# An antibody Fv against an HdeA/HdeB family chaperone

The surface covered by this binder is built from helices and the loops that join them, and mixes aliphatic and aromatic side chains with small polar groups and exposed backbone. It belongs to an HdeA/HdeB family chaperone from Aestuariivirga sp., possibly a single domain of that protein. Every structure and outcome described here is computed, and none is measured.

Target sequence: MTMQRTLAAAAISALAFAMPAAAETVDMATVKCAELETMKEDEVNFMFSWLLGYAGGQASDTTIDLGSMDSVGKSIGEYCAENPDVGLVSAVTYVLSE

Starting Fv: VH: QVQLQESGPGLVKPSETLSLTCTVSGGSINGLLILWGWIRQPPGKGLEWIGSILNGEITDYNPSLKSRVTISVDTSKNQFSLKMNSMTAADTAVYYCARATLTITLKNLRLRSQPEIYWGQGTLVTVSS VL: QSALTQPPSVSGAPGQRVAISCTGSSANIGGGYDVHWYQQLPRTAPKLLIYGNSNRASGVPDRFSGSQSGTSASLVITGLQPEDEADYFCQSSKGSARILVFGTGTKVTVL

Co-folded model of the target and the binder:
């Protein structure tokens, strides 16, 4: 399953899945590209939605380009496959700044 | 208010390596969506972008300088650095460290609004025997 | 990597209008990358003047305005003042928002 299609669908439905156990926290800055390969589909969709919300929160615009989401997700997946040791937040920023 | 200050030698001999450090204060170097970079200006001439590092991980360099430039981050000191090998008289310039924040909107997920630059104070580096 | 082209100098009397062109290509300004403008007083760091083609930075007087069309941009100073005598640089990106390119610089002289 390509990350593009799953991420677009899951971004809309991501609010429905359970959060990690209450005793566990994650510093998103430490999540590496390589970890995408071991994530469940729901986790990937949640992470992508979170990263887009974080990036969008830096801007004053409340609109979103749903038409480009599959293309962006594919680009992030391709970058991460070639760059497993790079931070996921950095990979997203790199792809969006191309 | 984020402030940038260059430090390093003002005089470098030909063929030696320049090593400059930029100290960041009033904010963390670990910010996301931030480019930390170096720009130089020979006396009486224009500005030349040397390179930058995104989030401490992803470097981009001016192709004309790439073979002799390294940019790195020391997060424990809130600093980033420039090393430039094989200095010549042509490398005499004021060297600026710089901060640029990428602006990304979800309306257009492929960025075309590039960052504006906030400059350090500048440090003159002279390459002379 | 090529620079954006600016006239080397422009001049005007106090109160007059001067315009500074910044000429790029389809790879930079024409590719939709914004243009920023910096003012540099003697022996000082450049200071942001105009960002995002036409927005004035905080504290910048109304007499400074910027515009962009096609592959080029323009900085206009109306009501020229003696303190406007400085070097002016445009800046954009090429191929990626992370890859910066500067204009060749323009010296503004107030007569």
């Amino acid at each position: 399953m390509t990350m593009q299609r799953t991420l677009a669908a899951a971004a809309i439905s991501a609010l429905a899945f359970a959060m990690p156990a209450a005793a566990e926290t994650v510093d998103m800055a430490t999540v590496k590209c390589a970890e995408l390969e071991t994530m469940k589909e729901d986790e990937v969709n949640f992470m992508f939605s979170w990263l887009l919300g974080y990036a969008g929160g830096q801007a004053s615009d409340t609109t979103i380009d749903l038409g480009s989401m599959d293309s962006v997700g594919k680009s992030i997946g391709e970058y991460c496959a070639e760059n497993p040791d790079v931070g996921l937040v950095s990979a997203v920023t790199y792809v969006l700044s191309e | 208010q984020v402030q940038l200050q260059e430090s390093g030698p003002g005089l470098v001999k030909p063929s030696e390596t320049l090593s400059l450090t930029c100290t960041v204060s009033g904010g963390s170097i670990n910010g996301l969506l931030i480019l930390w970079g170096w720009i130089r200006q020979p006396p009486g001439k224009g500005l030349e972008w040397i390179g930058s590092i995104l989030n401490g991980e992803i470097t981009d360099y001016n192709p004309s300088l790439k073979s002799r430039v390294t940019i790195s981050v020391d997060t424990s000191k809130n600093q980033f650095s420039l090393k430039m090998n094989s200095m010549t008289a042509a490398d005499t310039a004021v060297y600026y460290c710089a901060r640029a924040t990428l602006t990304i909107t979800l309306k257009n997920l492929r960025l075309r609004s590039q960052p504006e630059i906030y400059w350090g104070q500048g440090t003159l580096v002279t390459v002379s025997s | 990597q090529s620079a954006l082209t600016q006239p080397p100098s422009v001049s005007g009397a106090p109160g007059q209008r001067v315009a500074i062109s910044c000429t790029g290509s389809s790879a930079n300004i024409g590719g939709g990358y914004d243009v920023h403008w910096y003012q540099q007083l003697p022996r000082t760091a450049p200071k942001l003047l105009i960002y995002g083609n036409s927005n004035r930075a905080s504290g910048v007087p109304d007499r400074f305005s910027g515009s962009q069309s096609g592959t080029s941009a323009s900085l206009v100073i109306t009501g020229l003042q003696p303190e406007d005598e400085a070097d002016y640089f445009c800046q954009s990106s090429k191929g990626s928002a992370r890859i910066l390119v500067f204009g060749t610089g323009t010296k503004v002289t107030v007569l």

Residues are numbered sequentially along each chain, without an antibody numbering scheme. Each variant is made from, and compared with, the incumbent: the best design so far, initially the starting Fv.

## 1. Heavy-chain L54G and L109T

Heavy-chain L54, in CDR-H2, rests on target T93 and Y94, while L109, in CDR-H3, touches target S68. Replacing them with glycine and threonine brings a large predicted loss. The complex cannot be modelled reliably. Both edits remove nonpolar surface, and glycine may also loosen its loop, but their effects cannot be separated.

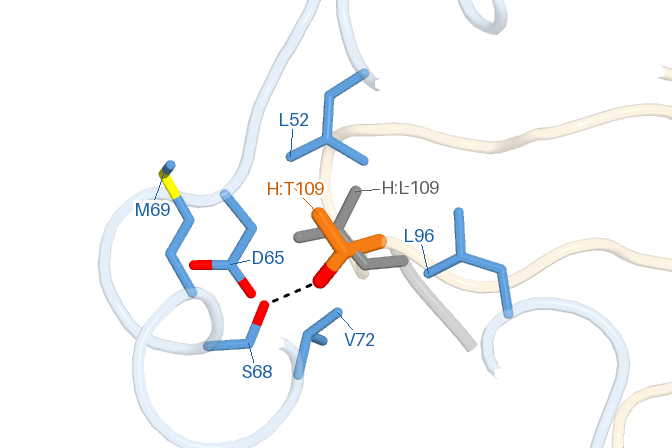
Heavy-chain L109T near target S68, M69 and V72, with the old side chain gray, the new one orange and target residues blue. Each close-up shows one of several predicted models, with close polar atoms joined by dashes; some don't hold up in repeat predictions, and the text doesn't count them.

## 2. Heavy-chain L32D and N55L

In CDR-H1, heavy-chain L32 lies against target Y54 and V89; in CDR-H2, N55 hydrogen-bonds to target S90. The variant with aspartate and leucine at these positions ranks far lower, and its placement is uncertain. A charge on a hydrophobic patch and a side chain unable to hydrogen-bond are both plausible causes.

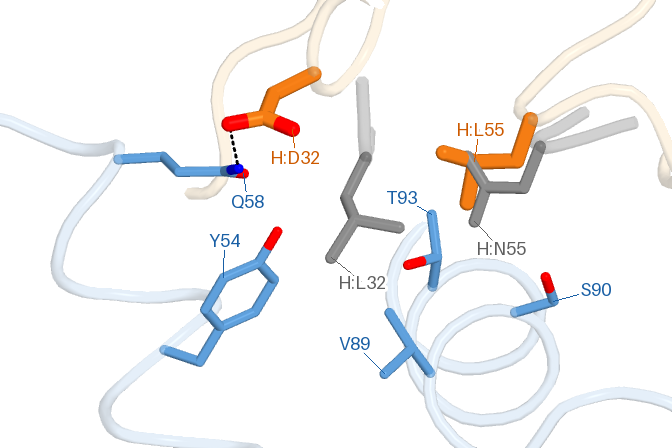
Heavy-chain L32D and N55L with target Y54, V89 and S90.

## 3. Heavy-chain L106I and light-chain R98W

Heavy-chain L106, in CDR-H3, contacts target L52, G56 and I64 and pairs its backbone with D65. Light-chain R98, in CDR-L3, lies along target Y94 and S97, hydrogen-bonds to S97 and forms a salt bridge with E98. With isoleucine and tryptophan in their places, predicted binding is reduced.

Isoleucine reaches only target T63 and I64, tryptophan only Y94, and light-chain S96 loses its bond to the target S97 backbone. Isoleucine's branching near the backbone may fit poorly, although either edit could be responsible.

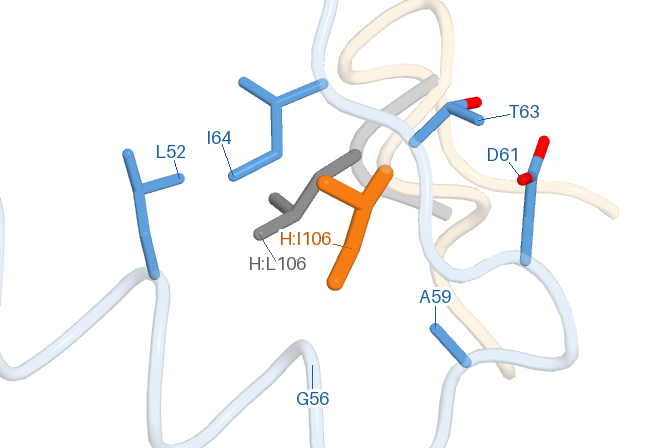
Heavy-chain L106I among target L52, G56, T63 and I64.

## 4. Heavy-chain L32E

Glutamate replaces the heavy-chain leucine that covers target Y54 and V89. The edit is predicted to be harmful. The new side chain only grazes target A29, Y54 and V89. As in the aspartate variant, a carboxylate probably prefers water to this nonpolar patch.

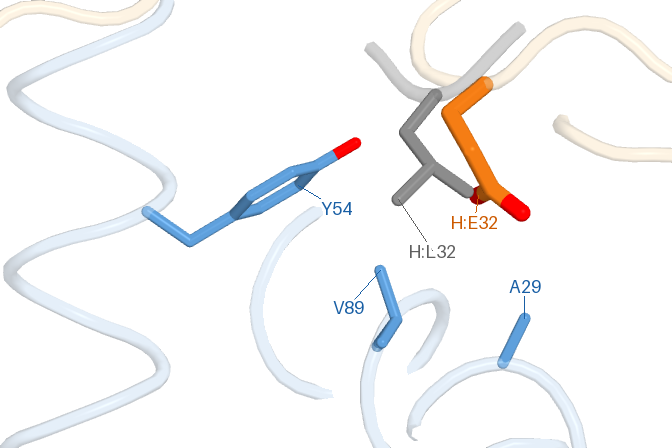
Heavy-chain L32E beside target A29, Y54 and V89.

## 5. Heavy-chain L106A and K107E

Alanine replaces heavy-chain L106, which contacts target L52, G56, I64 and D65, and glutamate replaces K107, whose backbone pairs with target T63. Predicted binding is essentially unchanged, and the incumbent stays.

Alanine touches target T63, glutamate skims D65, and heavy-chain I104 leaves target L96. Meanwhile heavy-chain L32, E57 and L109 pick up target W50, S90 and I64, respectively. This repacking may compensate, suggesting that leucine at 106 is dispensable in some settings.

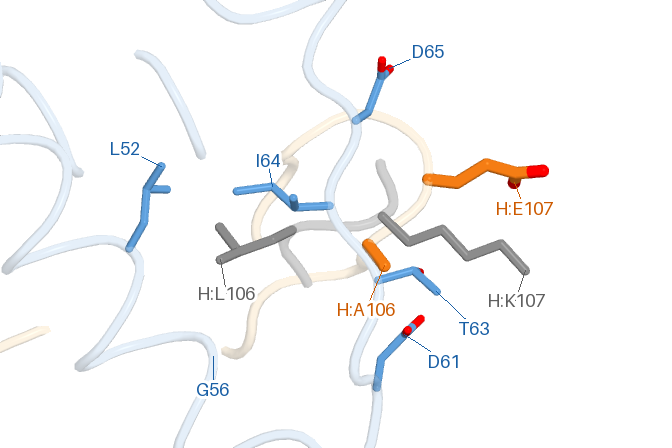
Heavy-chain L106A and K107E near target T63, I64 and D65.

## 6. Heavy-chain E57V

Heavy-chain E57, in CDR-H2, hydrogen-bonds to target S90 and the backbone of G87. The valine variant is inferior by the score, and no dependable binding geometry emerges. Valine is shorter and its side chain cannot accept either bond, so the glutamate probably helps to position the antibody.

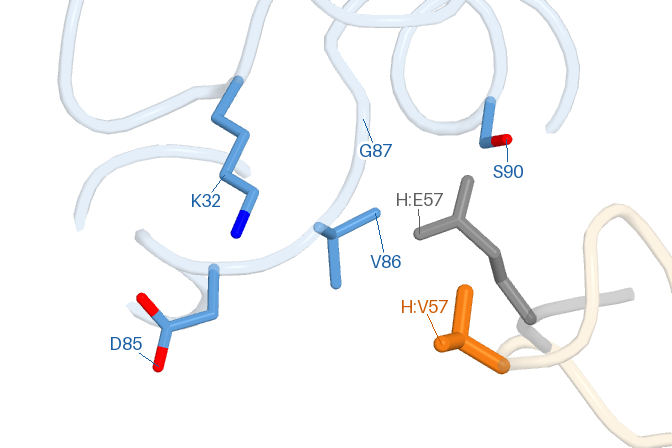
Heavy-chain E57V near target G87 and S90.

## 7. Heavy-chain I104M

Heavy-chain I104, in CDR-H3, leans on target L96. Methionine here is predicted to be harmless, with no clear advantage, and is not retained. It contacts target L52 and A55 instead, while heavy-chain L32 gains W50. The flexible side chain seems to trade one hydrophobic contact for a comparable one.

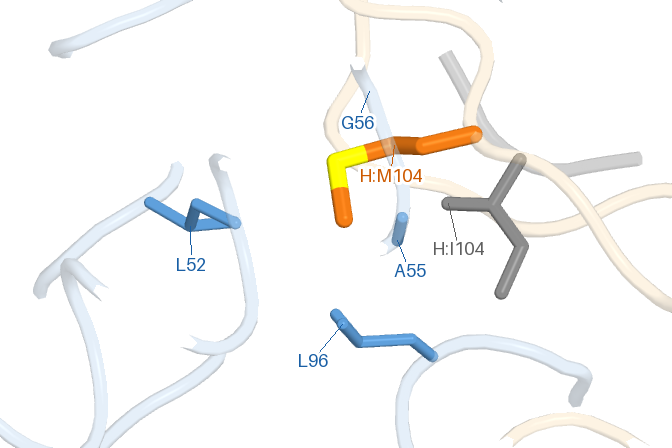
Heavy-chain I104M with target L52, A55 and L96.

## 8. Heavy-chain N55W and L111H

Tryptophan replaces heavy-chain N55, the partner of target S90. Histidine replaces L111, which sits in CDR-H3 against target L96 and S97 and pairs its backbone with L96. This variant ranks lower.

Tryptophan lies on target V89 and S90 without the hydrogen bond, and histidine finds no lasting contact. Heavy-chain L32 shifts from target V89 to A55. New bonds from heavy-chain L109 to target D65 and from R110 to the target S71 backbone apparently fail to offset the losses at the two edited sites.

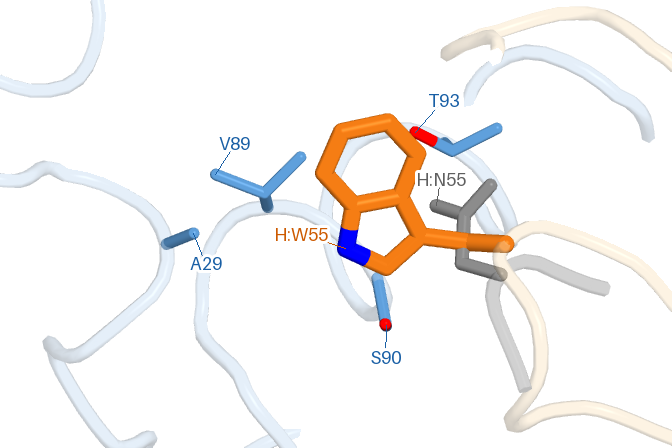
Heavy-chain N55W beside target V89 and S90.

## 9. Heavy-chain R112I

Heavy-chain R112, in CDR-H3, has no persistent partner on the target. With isoleucine, predicted binding is about the same, and the incumbent is kept. Isoleucine also stays clear of the target, which probably explains the tolerance. Heavy-chain L32 gains target W50 and L109 gains I64, without evident benefit.

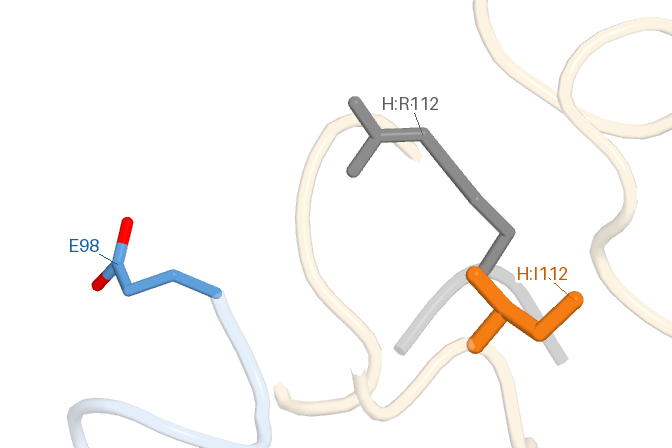
Heavy-chain R112I and target E98.

## 10. Heavy-chain L54P and N55R

Proline and arginine replace the adjacent heavy-chain residues that cover target T93 and Y94 and hydrogen-bond to S90. The predicted loss is large, and the model settles on no trustworthy arrangement. Proline may distort CDR-H2, and arginine may be too long for asparagine's place; neither is tested alone.

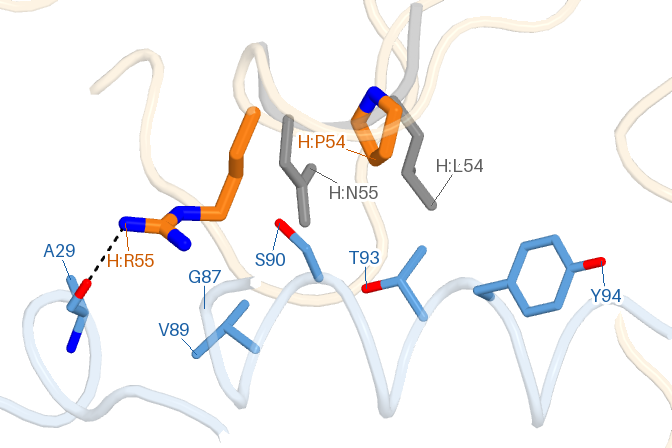
Heavy-chain L54P and N55R near target S90, T93 and Y94.

## 11. Heavy-chain I58F and R110Y

Heavy-chain I58, in CDR-H2, contacts target S90 and Y94, whereas R110, in CDR-H3, only brushes target L96. Introducing phenylalanine and tyrosine is predicted to be harmful.

Phenylalanine keeps only target Y94, and tyrosine has no stable partner. The backbone bond from heavy-chain L111 to target L96 disappears, as does the salt bridge from light-chain R98 to target E98. One or both rings may displace the binder from the target's C-terminal end.

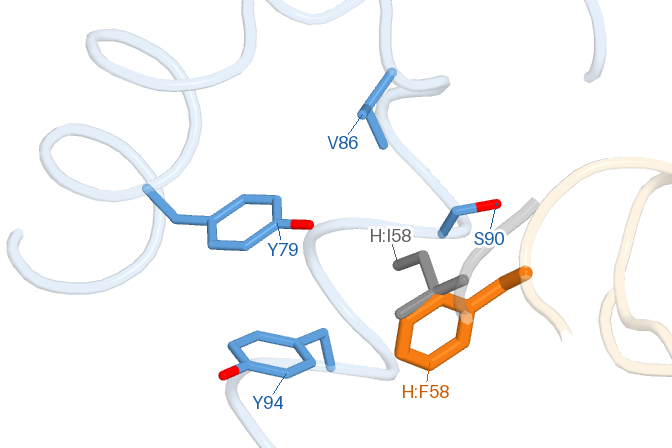
Heavy-chain I58F with target S90 and Y94.

## 12. Heavy-chain L102K and T105W

In CDR-H3, heavy-chain L102 and T105 make glancing contacts with target T93 and D61, respectively. The variant carrying lysine and tryptophan is inferior by the score.

Lysine holds no contact, and tryptophan merely skims target A59. Heavy-chain I104 loses target L96, while L106 exchanges L52 and I64 for A55. These peripheral positions may matter by shaping the loop that presents their neighbors.

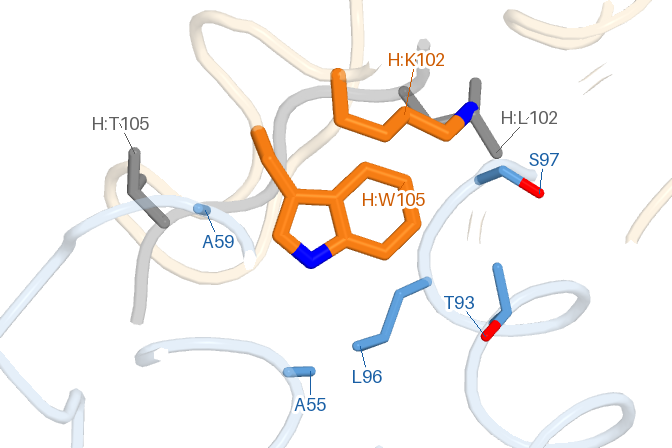
Heavy-chain T105W and L102K near target A59 and T93, with the old binder laid onto the new pose.

## 13. Heavy-chain L33T and T105A

Threonine replaces heavy-chain L33, which rests in CDR-H1 on target A55 and T93. Alanine replaces T105 at the fringe of target D61. Predicted binding is roughly unchanged, so neither edit is carried forward.

Threonine hydrogen-bonds to target Q58, alanine still grazes D61, and heavy-chain E57 adds packing on target V86 and S90. These contacts may make up for the lost leucine.

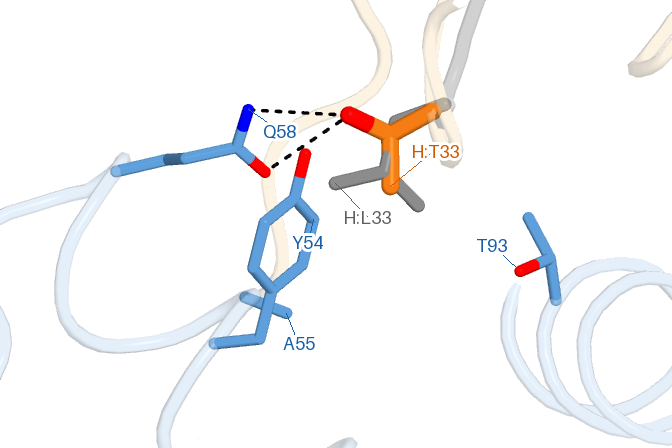
Heavy-chain L33T with target A55, Q58 and T93.

## 14. Heavy-chain L33F and I104L

Phenylalanine replaces heavy-chain L33 over target A55 and T93, and leucine replaces I104 beside target L96. The variant ranks higher and becomes the incumbent.

Phenylalanine keeps both contacts and adds target Y54. Leucine keeps L96 and also reaches target L52 and A55, spanning what isoleucine and methionine each touch separately. Heavy-chain E57 gains packing on target S90. Fuller coverage around the small A55 side chain is the likely benefit, although neither edit can be credited alone.

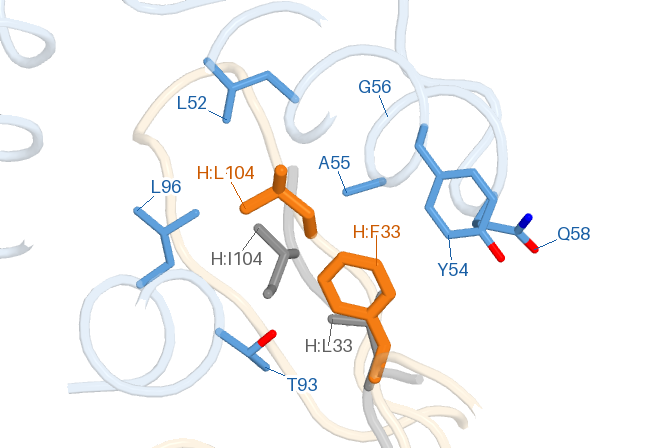
Heavy-chain L33F and I104L around target L52, Y54, A55, T93 and L96.

## 15. Heavy-chain E57F and L106V

Heavy-chain E57 bonds to target G87 and S90. In the incumbent, L106 contacts target L52, G56 and I64, with backbone hydrogen bonds to D61 and D65. Changing them to phenylalanine and valine sharply reduces predicted binding, and the docking becomes unreliable.

Removing the glutamate is a likely cause, given the E57V result. Valine may add to it, since it branches near the backbone like the isoleucine of variant 3.

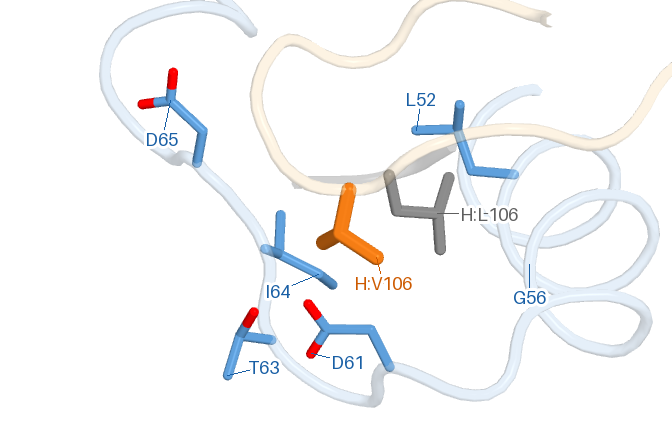
Heavy-chain L106V near target L52, G56, I64 and D65.

## 16. Heavy-chain L111F

Heavy-chain L111 now lies against target T93, L96 and S97, its backbone paired with L96. Phenylalanine brings a predicted gain and joins L33F and I104L in the new incumbent.

The ring preserves all these interactions and extends to target A55. It probably fills spare room in a hydrophobic site, which would also fit the failure of the more polar histidine to hold contact there.

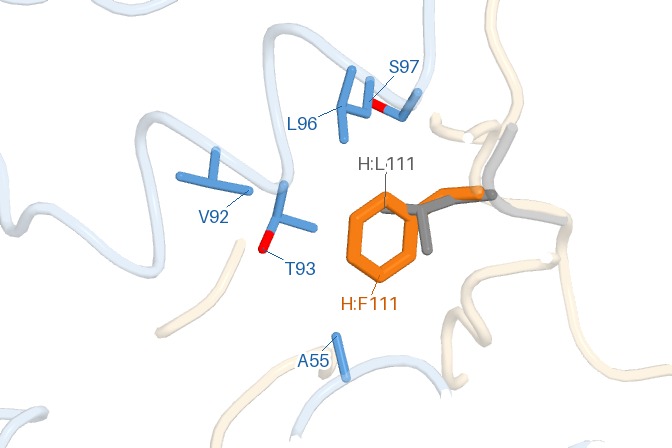
Heavy-chain L111F among target A55, T93, L96 and S97.

## 17. Light-chain R98D

Aspartate reverses the charge of light-chain R98, which contacts target Y94 and S97 and forms the salt bridge with E98. The variant ranks about level with the incumbent and is not adopted.

Aspartate retains only a backbone pairing with target S97, and light-chain S96 loses its bond to that residue. Heavy-chain I58 gains target Y79, while L109 trades V72 for L52. The salt bridge may contribute little, as is common at solvent-exposed edges.

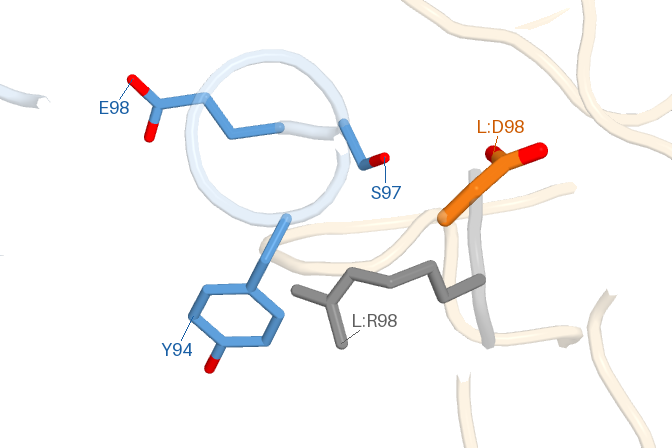
Light-chain R98D beside target Y94, S97 and E98.

## The resulting design

The best design is variant 16, carrying heavy-chain L33F, I104L and L111F. It ranks far higher than the starting Fv, and its interface is predicted with confidence.

Final Fv: VH: QVQLQESGPGLVKPSETLSLTCTVSGGSINGLFILWGWIRQPPGKGLEWIGSILNGEITDYNPSLKSRVTISVDTSKNQFSLKMNSMTAADTAVYYCARATLTLTLKNLRFRSQPEIYWGQGTLVTVSS VL: QSALTQPPSVSGAPGQRVAISCTGSSANIGGGYDVHWYQQLPRTAPKLLIYGNSNRASGVPDRFSGSQSGTSASLVITGLQPEDEADYFCQSSKGSARILVFGTGTKVTVL

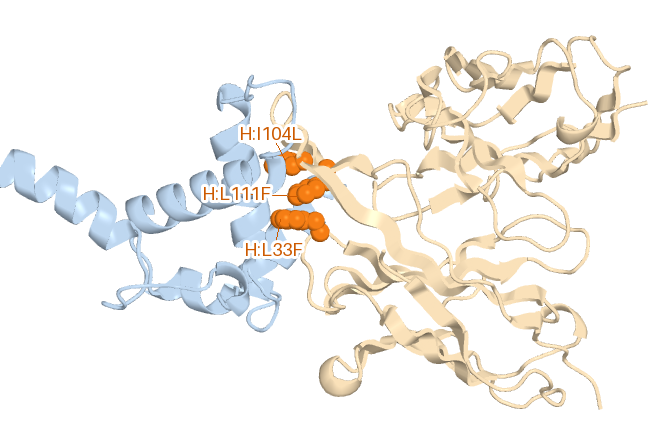
The final complex, with the target pale blue, the binder pale orange and side chains that differ from the start as orange spheres.

## What this target wants

The predictions favor generous hydrophobic coverage of the helical surface formed by target L52, Y54, A55, T93 and L96. Heavy-chain F33, L104 and F111 converge on A55, with the clearest individual evidence for phenylalanine at 111. Nonpolar heavy-chain L32, L54 and I58 extend the coverage across target V89 and Y94.

Beside this patch, the predictions favor hydrogen-bonding side chains: heavy-chain E57 for target G87 and S90 and, on evidence from paired edits only, N55 for S90. Heavy-chain 106, 107 and 111 and light-chain A97 add backbone pairing. Heavy-chain 112 and the light-chain R98 salt bridge appear negotiable.

The predictions disfavor acidic residues at heavy-chain 32 and nonpolar replacements for E57. Less certainly, they argue against glycine or proline at heavy-chain 54, isoleucine or valine at 106, histidine at 111, and aromatic bulk at 55, 58, 105 or 110.